Binder design against a glutamyl-tRNA amidotransferase

The target is glutamyl-tRNA amidotransferase from a Rhodobiaceae bacterium, possibly a single domain of it.

Target sequence: MLEDLIKEELVKSMKERDILRVSTLRMINASIKDLEISRRPSNSNQIKDEDIIQILSKMIKQRREAAVTFEKGGRKDLQDKENEEIKIIEEFMPNQLSDEETHEIVNDILNENDFKEMRDMGSAMSILKEKFSGKMNLGLASKIVKEKLEG

Starting binder sequence: PDFRRAFEAAGRDRGERLLRFFRLVAEEARDPEVREYALALVRAIEREGSLEGFEDQDFEYILERAD

The two are predicted to dock like this:
Amino acid sequence: MLEDLIKEELVKSMKERDILRVSTLRMINASIKDLEISRRPSNSNQIKDEDIIQILSKMIKQRREAAVTFEKGGRKDLQDKENEEIKIIEEFMPNQLSDEETHEIVNDILNENDFKEMRDMGSAMSILKEKFSGKMNLGLASKIVKEKLEG
Amino acid sequence: PDFRRAFEAAGRDRGERLLRFFRLVAEEARDPEVREYALALVRAIEREGSLEGFEDQDFEYILERAD
């Protein structure tokens, strides 16, 4: 279970006194706990690895965006910290799909749903995000979708 | 201490104003890049638990671009 692995790595990082790693892993655990709390009315403890991967993917996306914007604002120190946190979070992400696998999956999704036009872009990306978030380079996927739908 | 007391403390007043300013810009600025920068600052400050290292430069950078 990915949650248990993250908790084990937190304990290890505390023993090693890796301050940034401890802080980052604590934030992951806090986000998992918040999700558990939000689900209490409808269930009792149904956090799956897939839920955690979505949390991690969102955390990575936000930090990548922050790194870009801090670079533009001349804050290299903040940029570097965002990138260091990303490396830690990525340790818990599943194996990434190759570019070739990404091409195949995008083509399959477009064909299965008969997506043919640029107005279909949002629907295609929604499906890809739902099914492959954390496993797929969604930037590459977006380019492929756009190329296919434009013609 | 409670939020009201901390907010009114003279020694912390500039810091609290800065964080509120960054949050407001993240929500309401017209320019998406300005919103993203402000949001990144808010998230970084919240992760650190401190405004240390967030300079008046960030405030001025945002003000020049936030209208």

Every structure and binding outcome here comes from computation rather than experiment.

1. Does Arg17Pro/Arg47Lys make the binder bind the target better? In the starting binder, our first working design, Arg17 in helix 2 has no steady target contact. Arg47 in helix 3 packs against target Met27 and the like-charged Arg63, and forms salt bridges with target Glu82 and Glu85. Prediction: no, binding stays about the same, so the working design stands. Pro17 makes no contact either. Lys47 stops packing against Arg63 but keeps both salt bridges, probably because it retains the positive charge.

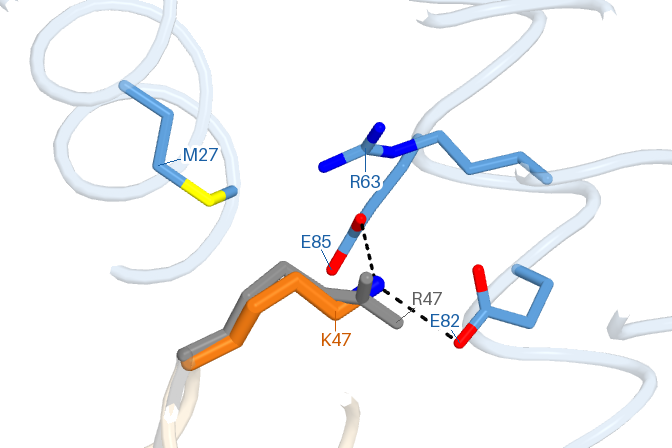
Arg47Lys near target Met27, Arg63, Glu82 and Glu85, with the old side chain gray, the new one orange and target residues blue. These views use one predicted model apiece and draw its polar contacts as dashes; a bond that most other predictions lack is treated as absent in the text.

2. Does Phe54Trp make the binder stick better? Binder Phe54 sits in a loop and rests against target Leu78. Prediction: no, it makes binding worse, and the substitution is dropped. No reliable pose emerges, so the cause is uncertain, but the larger ring may not fit here.

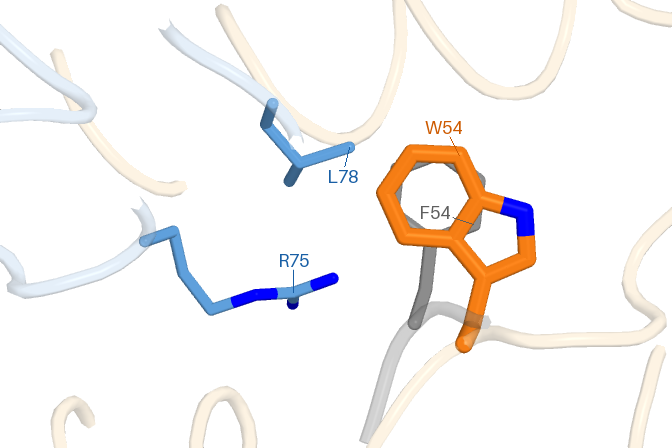
Phe54Trp with target Arg75 and Leu78.

3. With Asp58Gln, is binding tightened or loosened? Asp58 in binder helix 4 forms a salt bridge with target Arg75. Prediction: greatly loosened, so Asp58 stays. The model cannot place the variant with confidence. Glutamine is neutral, which suggests that the charge pairing matters.

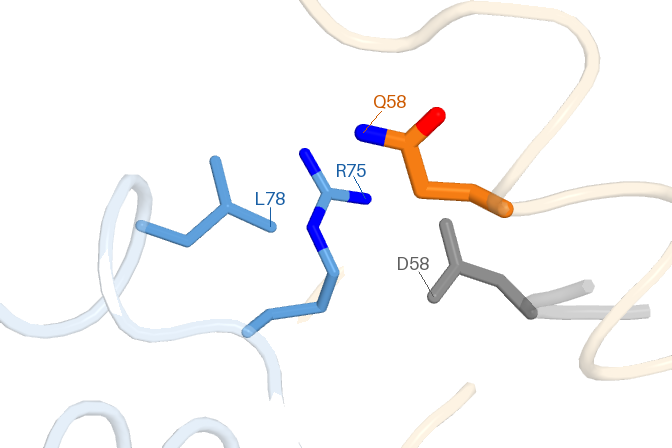
Asp58Gln with target Arg75 and Leu78.

4. Does Ala44Phe/Glu55Arg improve binding? Ala44 in binder helix 3 only grazes target Phe70 and Glu82, and Glu55 in the loop has no lasting contact. Prediction: yes, binding goes up, and this becomes the working design. Phe44 packs against target Phe70, Leu78 and Lys81, plausibly covering greasy surface that alanine cannot reach. Arg55 pairs with target Asp77 and lies against target Arg75 despite their like charges. Either substitution could account for the gain.

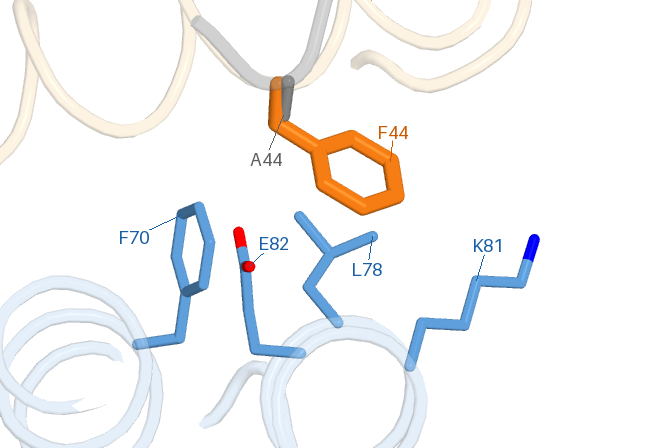
Ala44Phe with target Phe70, Leu78, Lys81 and Glu82.

5. Does Arg55Thr help the binder stick? It replaces the loop arginine that touches target Arg75 and Asp77. Prediction: no, it makes binding worse, and Arg55 stays. Thr55 keeps neither contact, and binder Gln57 also comes away from Arg75. Arginine's reach and charge both seem useful here.

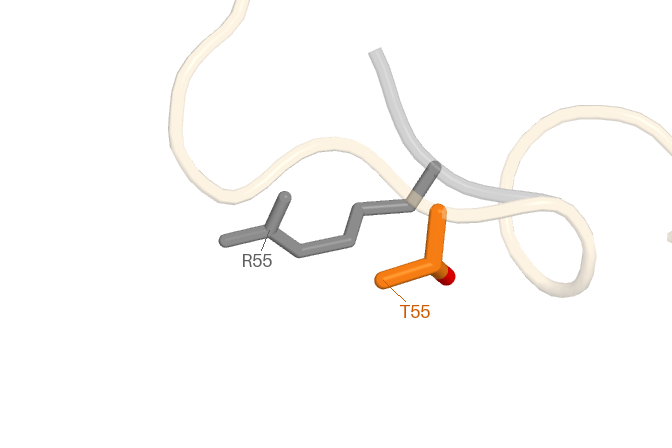
Arg55Thr, with the old binder laid onto the new pose and no target residue close enough to draw.

6. With Glu36Ser/Tyr37Gln, is binding tightened or loosened? In binder helix 3, Glu36 hydrogen-bonds to target Thr69, while Tyr37 lies against target Thr69 and Gly73. Prediction: much loosened, and the pair is discarded. Both new residues only brush Thr69, the binder shifts, and its Leu41 and Phe44 leave target Phe70. Losing the aromatic ring is a plausible cause, though it is not tested alone.

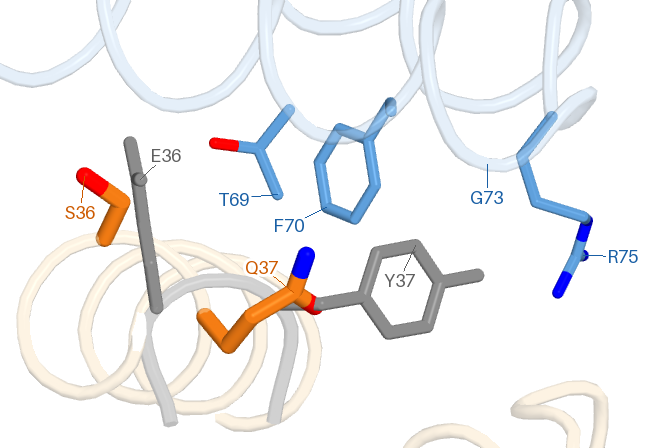
Tyr37Gln and Glu36Ser with target Thr69, Phe70, Gly73 and Arg75.

7. Does Phe44Tyr make the binder bind better? Its Phe44 nestles against target Phe70, Leu78 and Lys81. Prediction: no, it binds worse, so Phe44 remains. Tyr44 keeps all three neighbours and adds a hydrogen bond to Lys81. That bond may not repay the cost of taking the hydroxyl out of water.

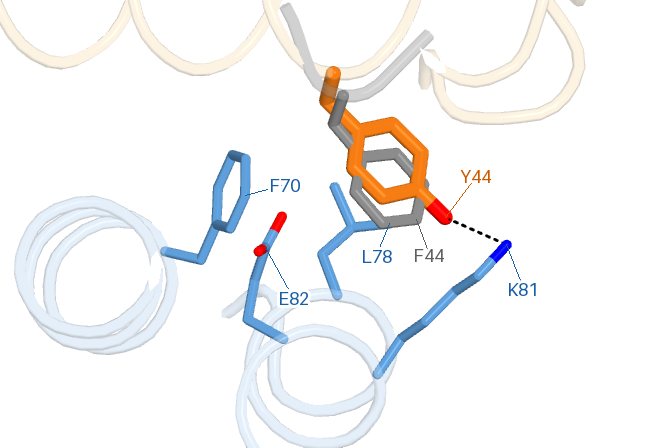
Phe44Tyr with target Phe70, Leu78, Lys81 and Glu82.

8. Does Val42Ile/Arg55Thr give a firmer hold? Val42 in binder helix 3 has no steady target contact, whereas Arg55 meets target Arg75 and Asp77. Prediction: no, binding is far worse, and neither is kept. The losses of round 5 recur, and Ile42 adds no contact. The steeper decline suggests a further cost from isoleucine, which the contacts do not explain.

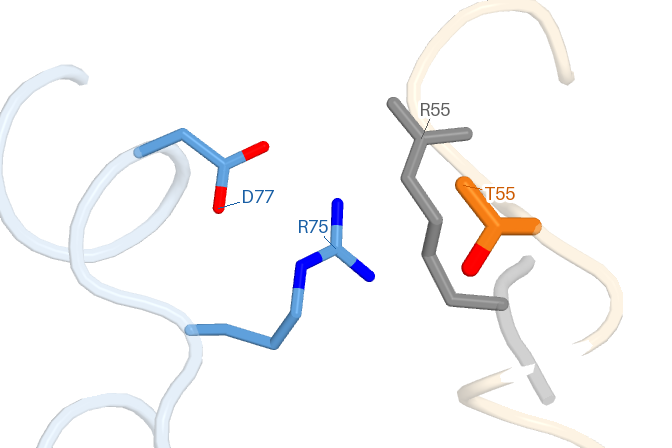
Arg55Thr with target Arg75 and Asp77.

9. With Ala40Glu/Phe54Leu/Arg55Tyr, is binding tightened or loosened? Ala40 in binder helix 3 sits against target Thr69 and Phe70. Phe54 now only skims target Arg75, and Arg55 contacts Arg75 and Asp77. Prediction: sharply loosened, leaving the working design unchanged. There is no dependable pose. A charged glutamate may suit the snug spot beside Phe70 poorly, but the three effects cannot be separated.

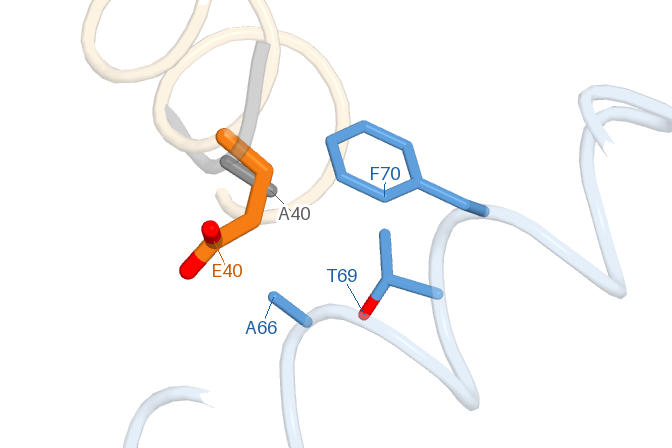
Ala40Glu with target Ala66, Thr69 and Phe70, the variant laid onto the earlier design's pose.

10. Does Arg55Gln/Gln57Thr/Asp58Gln improve binding? All three binder residues touch target Arg75. Arg55 also pairs with target Asp77, and Gln57 in helix 4 hydrogen-bonds to the backbone of target Gly74. Prediction: no, it binds much worse, and the set is dropped. The pose becomes uncertain, as with Asp58Gln alone. Removing both salt-bridging charges probably undermines the grip on this target loop.

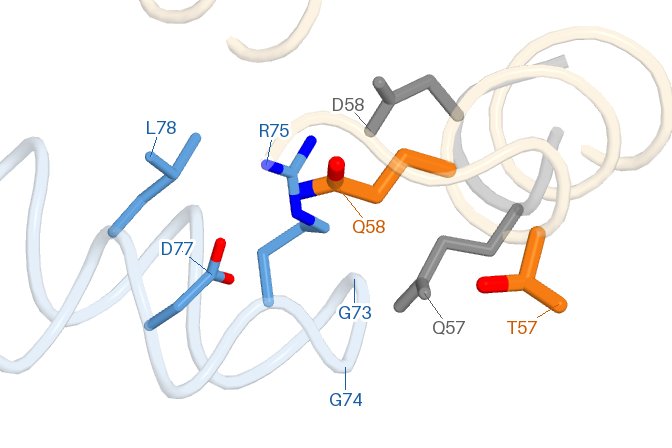
Gln57Thr and Asp58Gln with target Gly73, Gly74, Arg75, Asp77 and Leu78, the variant laid onto the earlier design's pose.

11. Does Tyr37Leu/Arg47His/Arg55Lys make the binder stick better? Its Tyr37 covers target Thr69 and Gly73, Arg47 bridges target Glu82 and Glu85, and Arg55 pairs with target Asp77. Prediction: no, it makes binding far worse, and none is retained. No convincing pose is found. Histidine, short and mostly neutral, is unlikely to sustain both bridges, though the other substitutions may also hurt.

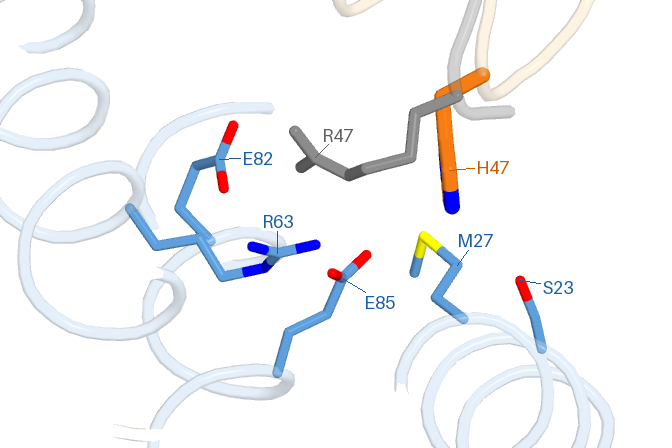
Arg47His with target Ser23, Met27, Arg63, Glu82 and Glu85, the variant laid onto the earlier design's pose.

12. With Glu36Pro, is binding tightened or loosened? Binder Glu36, early in helix 3, hydrogen-bonds to target Thr69. Prediction: tightened, giving a new working design. Pro36 hardly reaches Thr69, but binder Tyr37 trades its packing there for a backbone hydrogen bond. Binder Ala40 moves from target Thr69 to Ala66, and Phe44 loses target Phe70. Proline may subtly reseat the helix, although these exchanges do not clearly explain the gain.

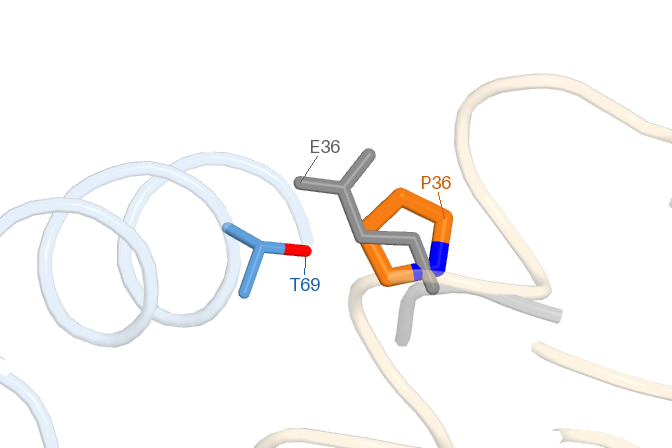
Glu36Pro with target Thr69.

13. Does Pro1Arg/Arg47Lys make the binder bind better? Pro1, at its N-terminus, has no steady target contact. Arg47 touches target Met27, Arg63, Glu82 and Glu85. Prediction: no, it binds far worse, so both are dropped. Arg1 makes no contact, and Lys47 loses only its packing against Arg63. The same loss accompanies an unchanged outcome in round 1, so the contacts leave this drop unexplained.

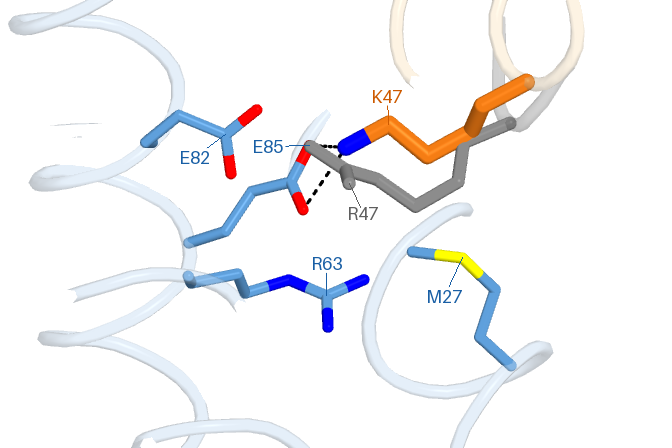
Arg47Lys with target Met27, Arg63, Glu82 and Glu85.

14. Does Glu33Pro/Tyr37Arg/Arg47Lys help the binder stick? In helix 3, Glu33 just brushes target Thr69, and Tyr37 bonds to Thr69 while packing against target Phe70 and Gly73. Arg47 holds the two target glutamates. Prediction: no, binding is much worse, and the working design stands. The variant has no trustworthy pose. Putting a flexible, charged chain in place of the flat ring is one possible cause.

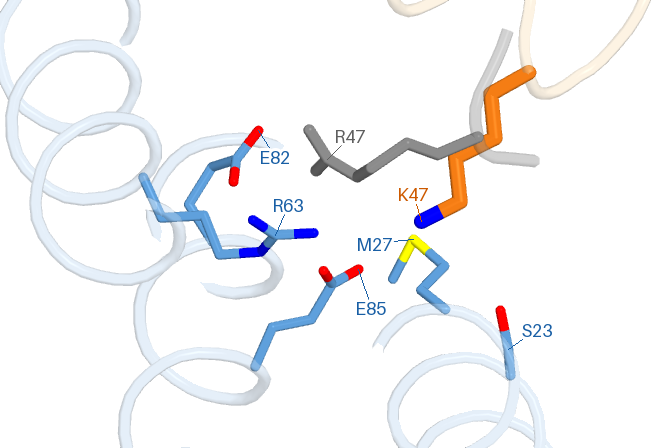
Arg47Lys with target Ser23, Met27, Arg63, Glu82 and Glu85, the variant laid onto the earlier design's pose.

15. With Tyr37Lys/Tyr61Trp, is binding tightened or loosened? Both binder tyrosines lie against target Gly73, Tyr61 from helix 4, and Tyr37 also contacts target Thr69 and Phe70. Prediction: greatly loosened, so both tyrosines stay. Lys37 only grazes Thr69 and Trp61 finds no stable contact. The binder shifts, pulling its Leu41 off Phe70. Glycine leaves an exposed stretch of backbone that the two original rings probably cover well.

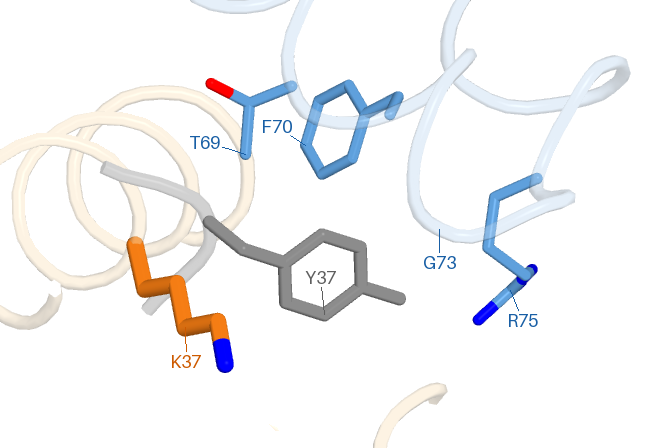
Tyr37Lys with target Thr69, Phe70, Gly73 and Arg75.

16. Does Arg47Trp/Gln57His improve binding? Binder Arg47 bridges target Glu82 and Glu85 and packs against target Met27 and Arg63. Gln57 touches target Arg75 and the Gly74 backbone. Prediction: no, it binds worse, and the pair is set aside. Trp47 hydrogen-bonds to target Ser23 and leans on target Arg26 and Met27, while His57 keeps Arg75 and bonds to the target's Gly73 backbone. These contacts apparently cannot replace the lost salt bridges.

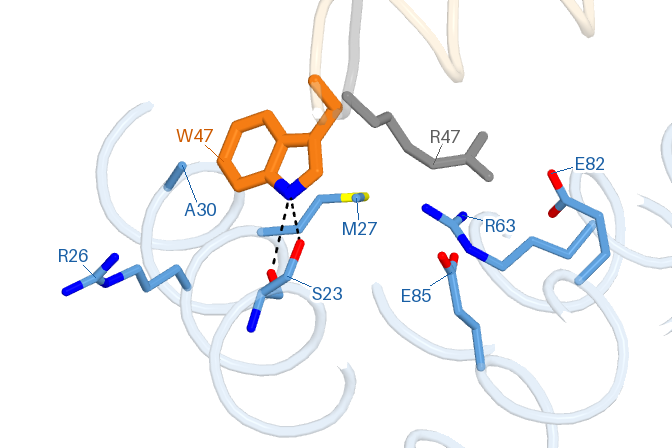
Arg47Trp with target Ser23, Arg26, Met27, Ala30, Arg63, Glu82 and Glu85.

17. Does Val34Ala/Arg47Lys/Gly53Ala make the binder stick better? Val34 in helix 3 has no steady target contact, and Arg47 meets target Met27, Arg63, Glu82 and Glu85. Gly53 in the loop makes a backbone hydrogen bond to target Arg75. Prediction: yes, it improves binding, and all three enter the working design. Ala34 makes no contact, Lys47 gives up only the Arg63 packing, and Ala53 keeps the backbone bond. Binder Tyr37 and Phe44 regain packing against target Thr69 and Phe70, respectively. Alanine may steady the loop or helix, but no single substitution can be credited.

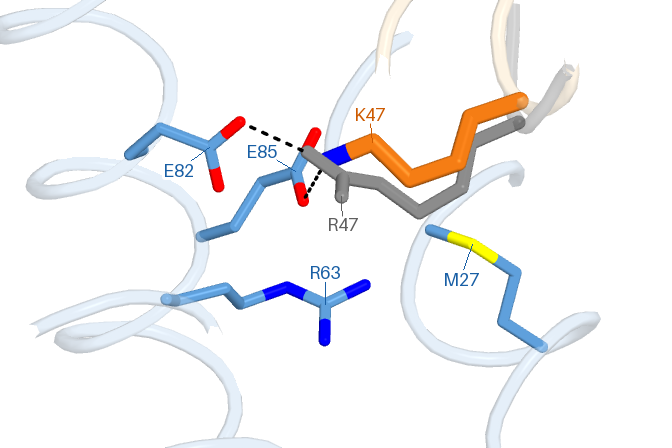
Arg47Lys with target Met27, Arg63, Glu82 and Glu85.

18. With Ile45Val/Lys47Arg, is binding tightened or loosened? Ile45 in binder helix 3 has no lasting target contact, while Lys47 touches target Met27 and bridges target Glu82 and Glu85. Prediction: tightened, and both are carried forward. Arg47 keeps those contacts and again packs against target Arg63, though binder Phe44 slips off target Phe70. Arginine's broad, flat tip may fit better, but Val45 could contribute indirectly despite making no contact.

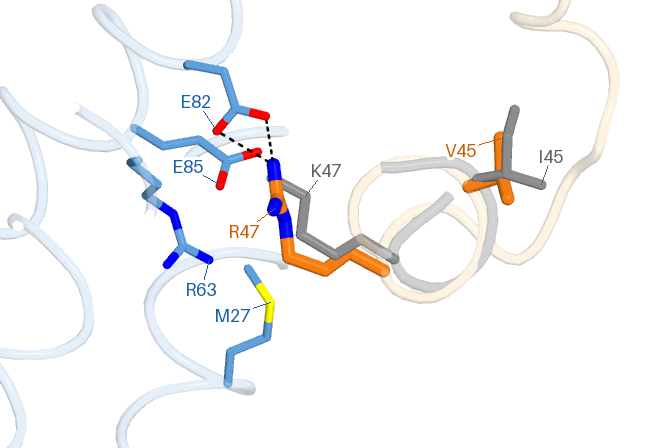
Lys47Arg and Ile45Val with target Met27, Arg63, Glu82 and Glu85.

The best design overall is that of round 18, which differs from the start by Val34Ala/Glu36Pro/Ala44Phe/Ile45Val/Gly53Ala/Glu55Arg. It is predicted to bind far better, with a confidently modelled interface.

Final binder sequence: PDFRRAFEAAGRDRGERLLRFFRLVAEEARDPEARPYALALVRFVEREGSLEAFRDQDFEYILERAD

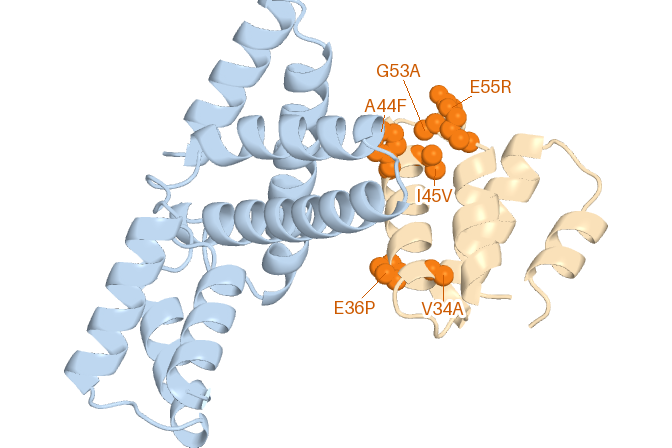
The whole final complex, with the target pale blue, the binder pale orange and side chains that differ from the start as orange spheres.

Against this target, the predictions favor a binder helix that covers the patch around target Phe70 and Leu78 with largely nonpolar side chains: Tyr37, a small Ala40, Leu41, and phenylalanine rather than tyrosine at 44. Proline is favored over glutamate at binder position 36. Binder position 47 appears to need a long, positive side chain for target Glu82 and Glu85. Arginine serves best in the end, while lysine gives mixed results and is never tested alone. Next door, binder Glu48 pairs with target Lys81.

The predictions also favor surrounding the target's Gly73 to Arg75 stretch. Binder Asp58 supplies the negative charge for Arg75, Arg55 and Gln57 pack against it, the Ala53 backbone hydrogen-bonds to it, and Tyr61 covers Gly73. They argue against glutamine at binder position 58, threonine at 55 and tryptophan at 54. Every variant that replaces binder Tyr37, removes the charge at 47 or puts glutamate at 40 also has weaker predicted binding, though always alongside other substitutions.